The target was acetolactate synthase from Endozoicomonas.

Target sequence: MSSSQQSPKTNYSLTIQCHKKPEVMERLLRVVRHRGFDLESCSMSSSECGKMVSADLDVCSERPIEMLTSQIEKLYDVLYVRQPMAANTMTQESIF

Starting nanobody, numbered sequentially along the chain: EVQLVESGGGLVQAGGSLRLSCVASGIIPSNAALAWYRQPPGNERDWVATINARAKKYADSVKGRFTVSRDNAKNTLYLQMNSLEPEDTATYYCWDYERKIWGQGTLVTVSS

Predicted starting complex, target first:
């Protein structure tokens, strides 16, 4: 268990659909690091007859997820970014 | 329960232009990711273009000739196709990434 007593961090799950290009995963992970998100897990699978890649990332940061997802959406080979809604976010009255 | 309906296909001479429309029967969020795909006769469906909240993306074979756009007030996705070539002949489909639904397709035939 890493130390989290300095600042509260939030875990996020992302699903990203990209073109199958040699450097696409490298570029994704570079953005994660550059935006200050900790990578907790990463998995990749081919989709749509091997022409597409679906990447599932679990990341952790004290920063808003939009700082990451907006940059991922701009990447040349990225087509779609989805953040599954967490159960806690569905009860918005408990956020504060 | 959302349906996508493509239109605007037809026969066109090489070098010509067409504008395809894809109308959704329900409200699509203004930041939704939507795409155009095409299926040439006897071949698999190929990606053409995507529009998401941040960017528009194009297959190398259509870059510079095709433009994807949308009109959120009309729930409509567009594909402007210029400088058409016979290799662009295909049934064109729209795709909604979040809802995972396809349209029925509209046929484009480009003659030389």
């Amino acid at each position: 268990m890493s130390s989290s007593q300095q600042s509260p961090k939030t875990n996020y799950s992302l699903t990203i659909q990209c073109h199958k290009k040699p450097e696409v995963m490298e570029r994704l992970l570079r953005v994660v690091r550059h935006r200050g998100f900790d990578l907790e897990s990463c998995s990749m699978s081919s989709s749509e007859c091997g022409k597409m890649v679906s990447a599932d990332l679990d990341v952790c940061s004290e920063r808003p997820i939009e700082m990451l997802t907006s940059q991922i959406e701009k990447l040349y080979d990225v087509l779609y970014v989805r953040q599954p809604m967490a159960a806690n976010t569905m009860t918005q009255e408990s956020i504060f | 329960e959302v349906q996508l309906v493509e239109s605007g296909g037809g026969l066109v001479q090489a070098g010509g232009s067409l504008r395809l429309s894809c109308v959704a029967s329900g409200i699509i969020p203004s930041n939704a990711a939507l795409a155009w795909y095409r299926q040439p006769p006897g071949n698999e469906r190929d990606w053409v273009a995507t529009i998401n909240a941040r960017a528009k993306k194009y297959a190398d074979s259509v870059k510079g000739r095709f433009t994807v756009s949308r009109d959120n007030a009309k729930n409509t996705l567009y594909l402007q196709m210029n400088s058409l070539e016979p290799e662009d002949t295909a049934t064109y489909y729209c795709w909604d990434y979040e809802r995972k639904i396809w349209g029925q397709g509209t046929l484009v035939t480009v003659s030389s």

All structures and binding outcomes described here were computational predictions, not measurements.

The first mutant carried Thr50→Asp/Tyr97→Phe. In the starting binder, Thr50 of CDR2 lay against target Leu79, and Tyr97 of CDR3 against Leu79 and Tyr80. With these replacements in place, the nanobody was predicted to bind far worse, and the starting design was retained. No reliable complex emerged. A carboxylate beside a leucine may have been unfavourable, although the loss of the tyrosine hydroxyl could also have mattered.

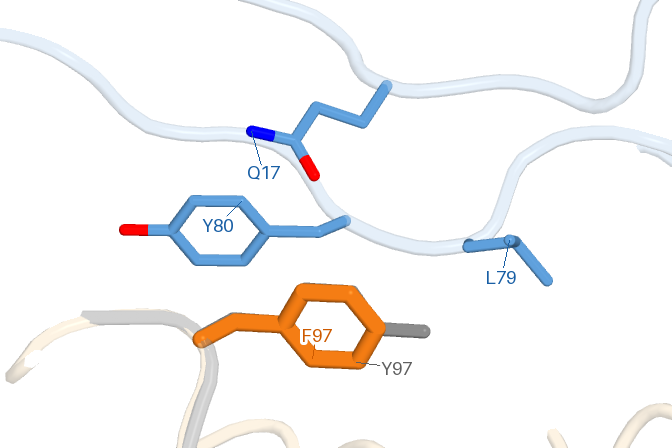
Tyr97→Phe overlaid on the starting pose, with the old side chain in gray, the new one in orange and target Gln17, Leu79 and Tyr80 in blue. These views use one predicted model apiece and draw its polar contacts as dashes; the text goes by what most predictions agree on, which may be fewer bonds.

Arg54→Tyr replaced a CDR2 arginine that contacted target Ser70, Glu73 and Lys74 and formed a salt bridge with Glu73. Relative to the starting design, this made the nanobody a better predicted binder, and the mutant became the best design so far. Tyrosine touched the same three helix residues without the salt bridge. That ion pair thus appeared dispensable, perhaps because it came with a positive charge near target Lys74.

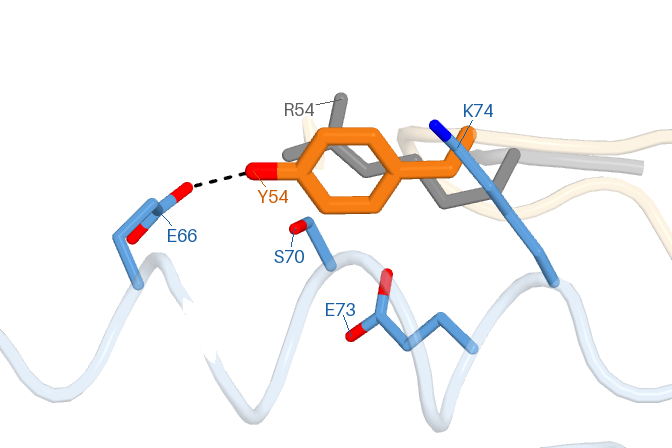
Arg54→Tyr beside target Ser70, Glu73 and Lys74.

Tyr97→Arg/Lys100→Ser altered CDR3, where Tyr97 rested on target Leu79 and Tyr80, and Lys100 lay near the similarly charged target Arg82. Grafting the pair onto the best design so far greatly loosened its modelled grip, and the mutant was set aside. Its position on the target was uncertain. Placing a charge on a largely nonpolar patch may have outweighed any relief of repulsion.

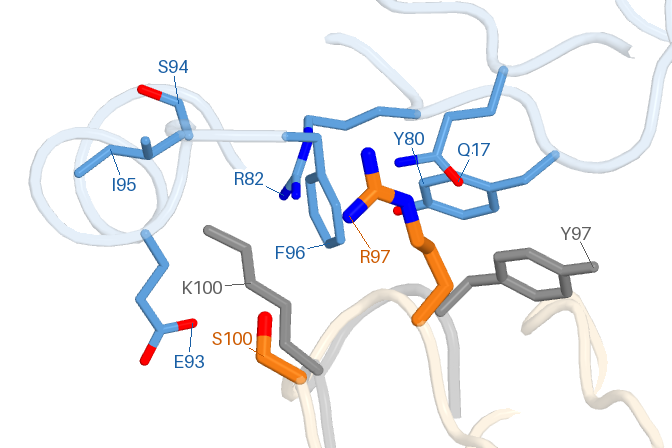
Tyr97→Arg/Lys100→Ser overlaid on the earlier pose, near target Gln17, Tyr80 and Arg82.

Tyr97→Glu/Glu98→Tyr exchanged two CDR3 neighbours. Tyr97 had covered target Leu79 and Tyr80, while Glu98 had touched and hydrogen-bonded to Tyr80 and formed a salt bridge with Arg82. Introduced into the binder, the exchange severely compromised predicted affinity and was not kept. No dependable binding mode was found, suggesting that the ring and the acid could not reach their partners from each other's positions.

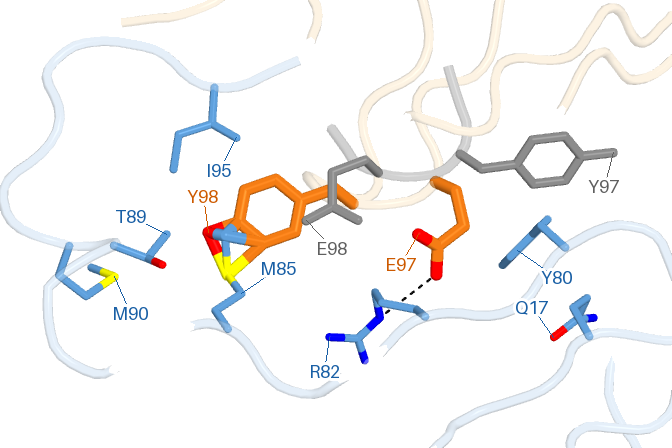
Tyr97→Glu/Glu98→Tyr with target Gln17, Tyr80 and Arg82.

In Lys57→Arg/Trp95→Met, the original CDR2 lysine donated hydrogen bonds to the backbone of target Glu73, Leu75 and Val78, whereas the CDR3 tryptophan had no persistent target contact. All told, the mutant was expected to bind much more weakly and was discarded. It could not be placed reliably. The broad guanidinium group may have fitted poorly among carbonyls that suited a compact ammonium group, or losing the tryptophan may have disturbed the nanobody itself.

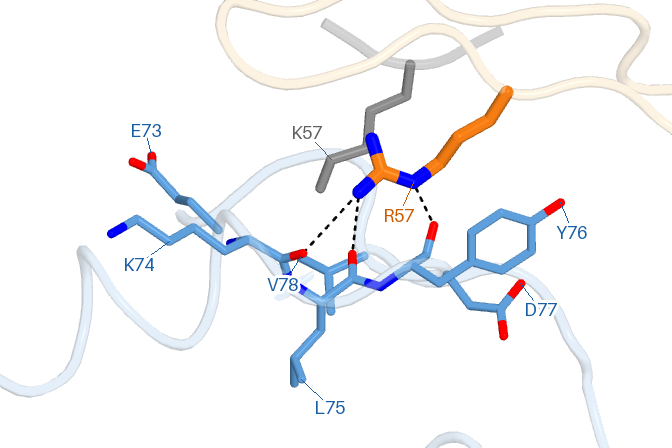
Lys57→Arg beside the target segment from Glu73 to Val78.

Tyr54→Thr/Glu98→Tyr changed the binder residue lying along target Ser70, Glu73 and Lys74, together with the one bonded to target Tyr80 and Arg82. Its effect, relative to the best design so far, was to reduce computed binding sharply, and neither replacement was adopted. The new contacts could not be assigned. Loss of the ion pair with Arg82 was a possible cause, inseparable here from the change at position 54.

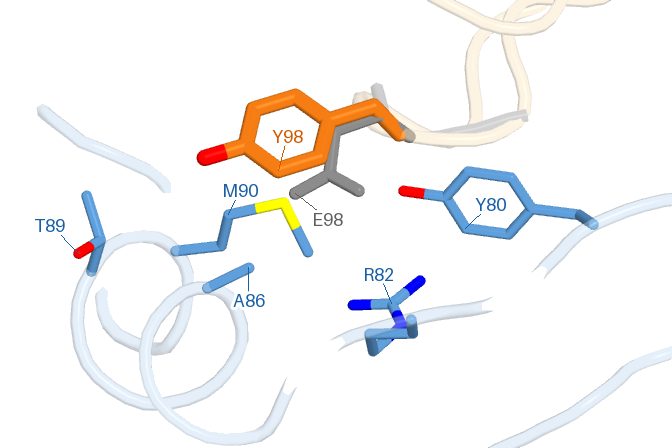
Glu98→Tyr with target Tyr80, Arg82 and Ala86.

Thr50→Glu/Glu98→Tyr combined the same CDR3 replacement with an acid in place of the threonine touching target Leu79. With both in place, the nanobody was predicted to bind far worse, and the design was left as it stood. The complex was poorly defined. The mutant had given up an acid beside target Arg82 and gained one at a position facing a hydrophobic side chain, and either change could have been costly.

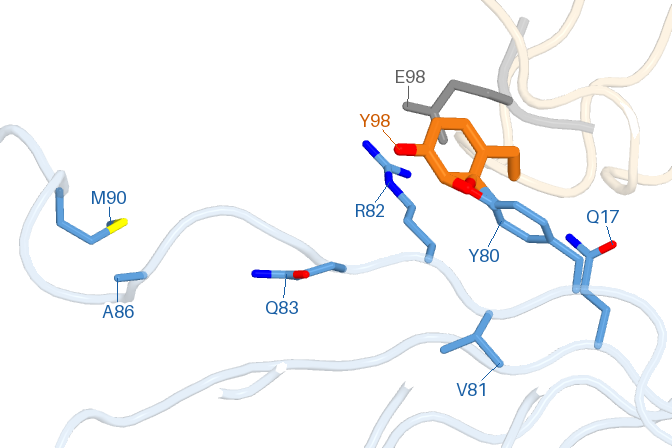
Glu98→Tyr near target Gln17 and the stretch from Tyr80 to Gln83.

Asn52→His replaced a CDR2 asparagine that sat against target Glu73 and hydrogen-bonded to its backbone. Compared with the best design so far, this made the nanobody a much poorer predicted binder, so asparagine was retained. Although no trustworthy pose was obtained, the single replacement tied the loss to this position. The bulkier imidazole probably could not reproduce the close approach of the amide to the target main chain.

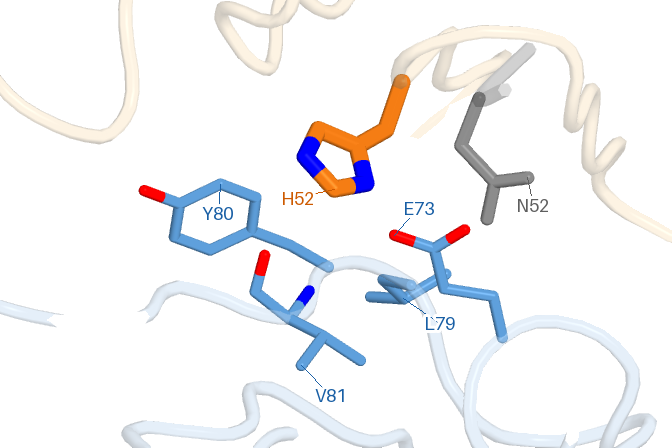
Asn52→His with target Glu73, Leu79, Tyr80 and Val81.

Tyr54→Ser/Lys100→Ser removed the ring lying on target Ser70, Glu73 and Lys74, and the positive charge near target Arg82. Grafting these replacements onto the best design so far improved its modelled grip, and both were carried forward. Ser54 hydrogen-bonded to Glu73 and stayed in contact with Lys74, Ser100 made no consistent contact, and binder Lys57 gained a contact with target Leu79. The new hydrogen bond, reduced repulsion or both may have helped. The acceptance of Ser100 also pointed to Arg97 as the likelier problem in Tyr97→Arg/Lys100→Ser.

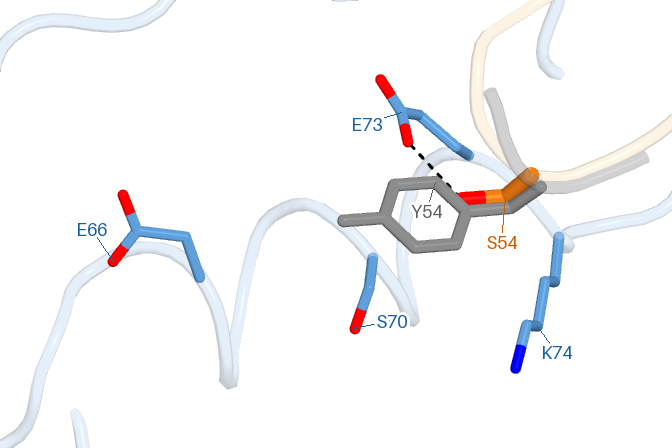
Tyr54→Ser beside target Ser70, Glu73 and Lys74.

Thr50→Met/Tyr97→Leu placed nonpolar side chains at two binder positions that touched target Leu79, the second also reaching Tyr80. Introduced together, they gave a heavily compromised predicted affinity and were dropped. The mutant had no well-defined orientation on the target. Hydrophobicity alone seemed insufficient for this patch, which may have required the small size of threonine, the flat ring of tyrosine, or both.

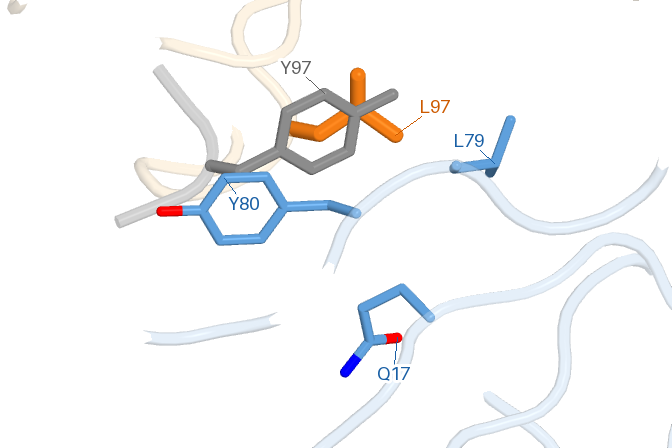
Tyr97→Leu with target Gln17, Leu79 and Tyr80.

Ser54→Gly removed the side chain of a residue that hydrogen-bonded to target Glu73 and touched both Glu73 and Lys74. Overall, the mutant was computed to bind far more weakly, and serine stayed. No credible complex was available for inspection. Glycine presumably sacrificed the helix contacts that arginine, tyrosine and serine had each supplied, and may also have made CDR2 more flexible.

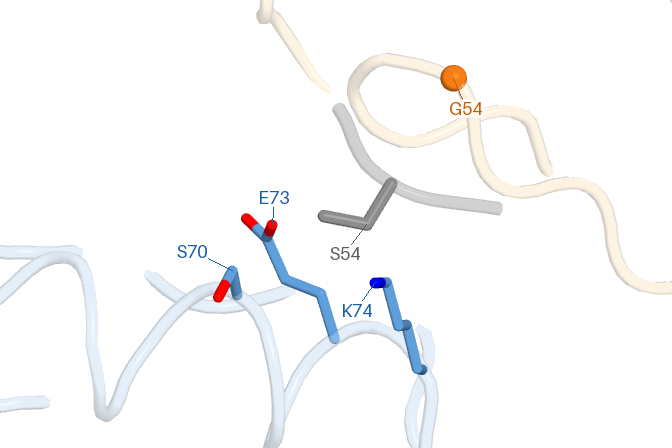
Ser54→Gly overlaid on the earlier pose, with target Ser70, Glu73 and Lys74.

Ala32→Ser/Ala53→Pro changed a CDR1 alanine with no lasting target contact and a CDR2 alanine that only grazed target Glu73. Its effect on predicted binding was to improve it, and the mutant became the best design so far. Pro53 now rested against Glu73, while Ser32 brushed target Tyr80. Proline may have added contact surface and stiffened the loop, but neither replacement was examined alone.

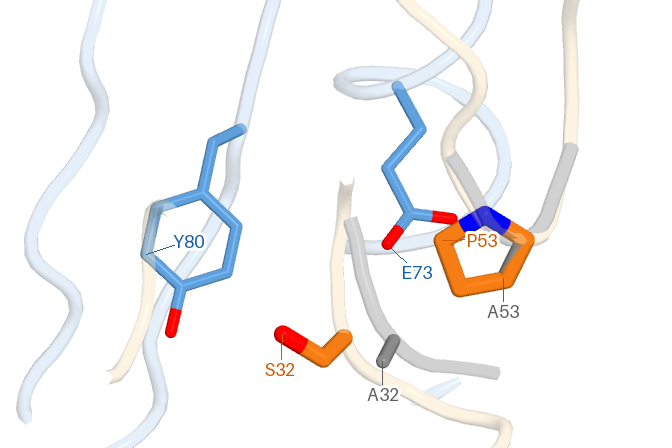
Ala32→Ser/Ala53→Pro with target Glu73 and Tyr80.

Pro53→Leu/Ser54→Gly altered adjacent CDR2 residues that both contacted target Glu73, the serine also hydrogen-bonding to it and touching Lys74. With this pair in place, the nanobody was expected to bind far worse, and proline and serine were kept. The binding mode was unresolved. Because Ser54→Gly had already been damaging alone, it could have accounted for the result, leaving the effect of leucine unknown.

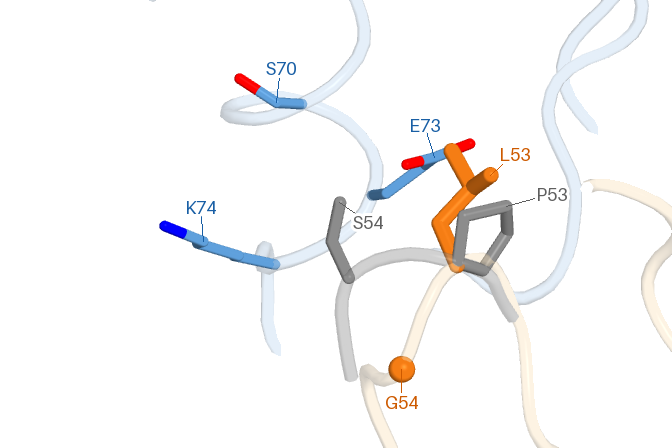
Pro53→Leu/Ser54→Gly overlaid on the earlier pose, with target Ser70, Glu73 and Lys74.

Ala55→Ser/Glu98→Asp involved a CDR2 alanine in glancing contact with target Glu73 and Lys74, and the glutamate bonded to target Tyr80 and Arg82. Relative to the best design so far, the pair made a much poorer predicted binder and was not retained. No dependable contacts could be read. Aspartate preserved the charge but may have been too short to reach both partners, although a cost from Ser55 was not excluded.

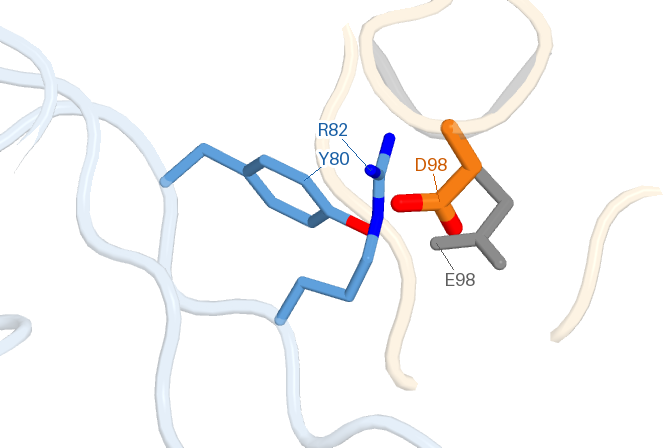
Glu98→Asp overlaid on the earlier pose, with target Tyr80 and Arg82.

Thr50→Ala/Tyr97→Met replaced the threonine beside target Leu79 and the tyrosine spanning Leu79 and Tyr80. Grafted onto the best design so far, the pair greatly loosened its computed grip and was discarded. Met97 still reached both target residues, but Ala50 scarcely met Leu79. Elsewhere, binder Lys57 lost its contact with Leu79, and framework Lys63 its hydrogen bond to target Tyr76. Altered packing around the leucine may therefore have shifted the wider interface.

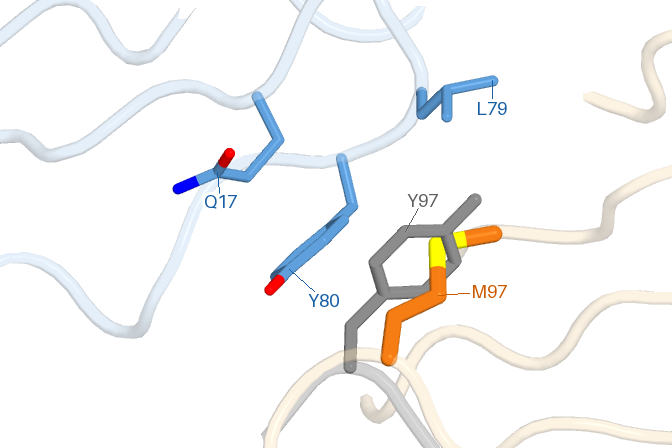
Tyr97→Met with target Gln17, Leu79 and Tyr80.

In Ser32→Phe/Asn52→Asp, the original serine lightly touched target Tyr80, and the asparagine lay against Glu73 and hydrogen-bonded to the backbone of target Glu73 and Leu79. Introduced into the binder, the replacements severely compromised predicted affinity, and neither was kept. The mutant could not be positioned with certainty. Aspartate lacked the amide's hydrogen-bond donor and may have repelled Glu73, while phenylalanine may have crowded Tyr80.

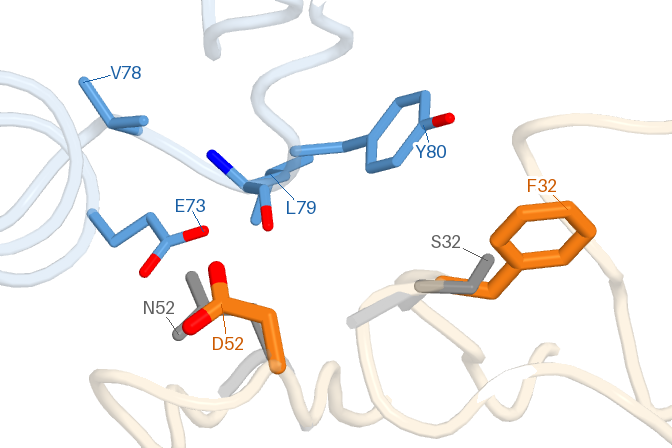
Ser32→Phe/Asn52→Asp overlaid on the earlier pose, with target Glu73, Val78, Leu79 and Tyr80.

Thr50→Ser/Ser54→Asp changed the threonine contacting target Leu79 and the serine that touched target Lys74 and hydrogen-bonded to Glu73. All told, the mutant was predicted to bind far more weakly and was not adopted. Ser50 hardly reached Leu79, and Asp54 contacted Ser70, Glu73 and Lys74 with its negative charge close to that of Glu73. Binder Asn52 lost its hydrogen bond to the Leu79 backbone, and binder Lys57 its contact with that residue. Repulsion and the missing threonine methyl group were both plausible contributors.

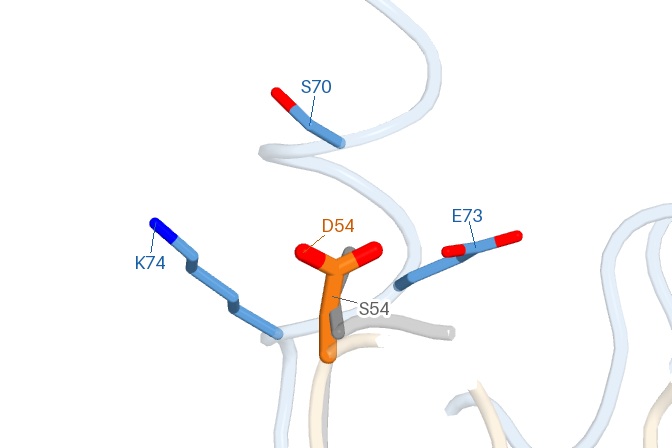
Ser54→Asp beside target Ser70, Glu73 and Lys74.

The best design overall carried Ala32→Ser/Ala53→Pro/Arg54→Ser/Lys100→Ser. It was predicted to bind far better than the starting nanobody, and its interface was modelled with confidence.

Final sequence: EVQLVESGGGLVQAGGSLRLSCVASGIIPSNSALAWYRQPPGNERDWVATINPSAKKYADSVKGRFTVSRDNAKNTLYLQMNSLEPEDTATYYCWDYERSIWGQGTLVTVSS

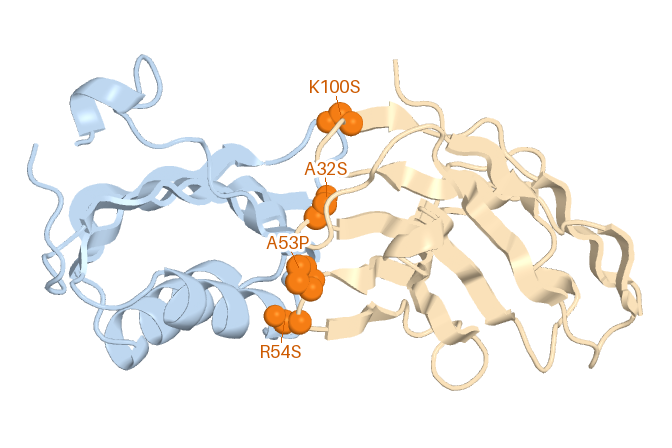
The final complex, with the target in pale blue, the binder in pale orange and the side chains that differ from the start as orange spheres.

The predictions favoured a binder that closely covered target Leu79 and Tyr80 with small side chains at Ala33 and Thr50 and aromatic ones at Trp47 and Tyr97. Around this patch, they favoured the amide of Asn52 and the amine of Lys57 for hydrogen bonds to the target backbone, and a glutamate at position 98 to engage target Tyr80 and Arg82. Against the target helix bearing Glu73 and Lys74, the preferred combination was Pro53 and a small, neutral hydrogen-bonding Ser54, which arrived together with Ser32 and an uncharged Ser100, respectively. Framework contacts from Glu44 to target Lys51, and from Asp60 and Lys63 to target Tyr76, completed the interface, although these binder residues, like Ala33 and Trp47, were never varied.

The clearest replacements to avoid were histidine at binder position 52 and glycine at 54, each predicted to be strongly harmful alone. Evidence from paired replacements was less direct, but it disfavoured acids at positions 50, 52 and 54, arginine at 57, and every tested departure from Thr50, Tyr97 or Glu98, including chemically conservative ones.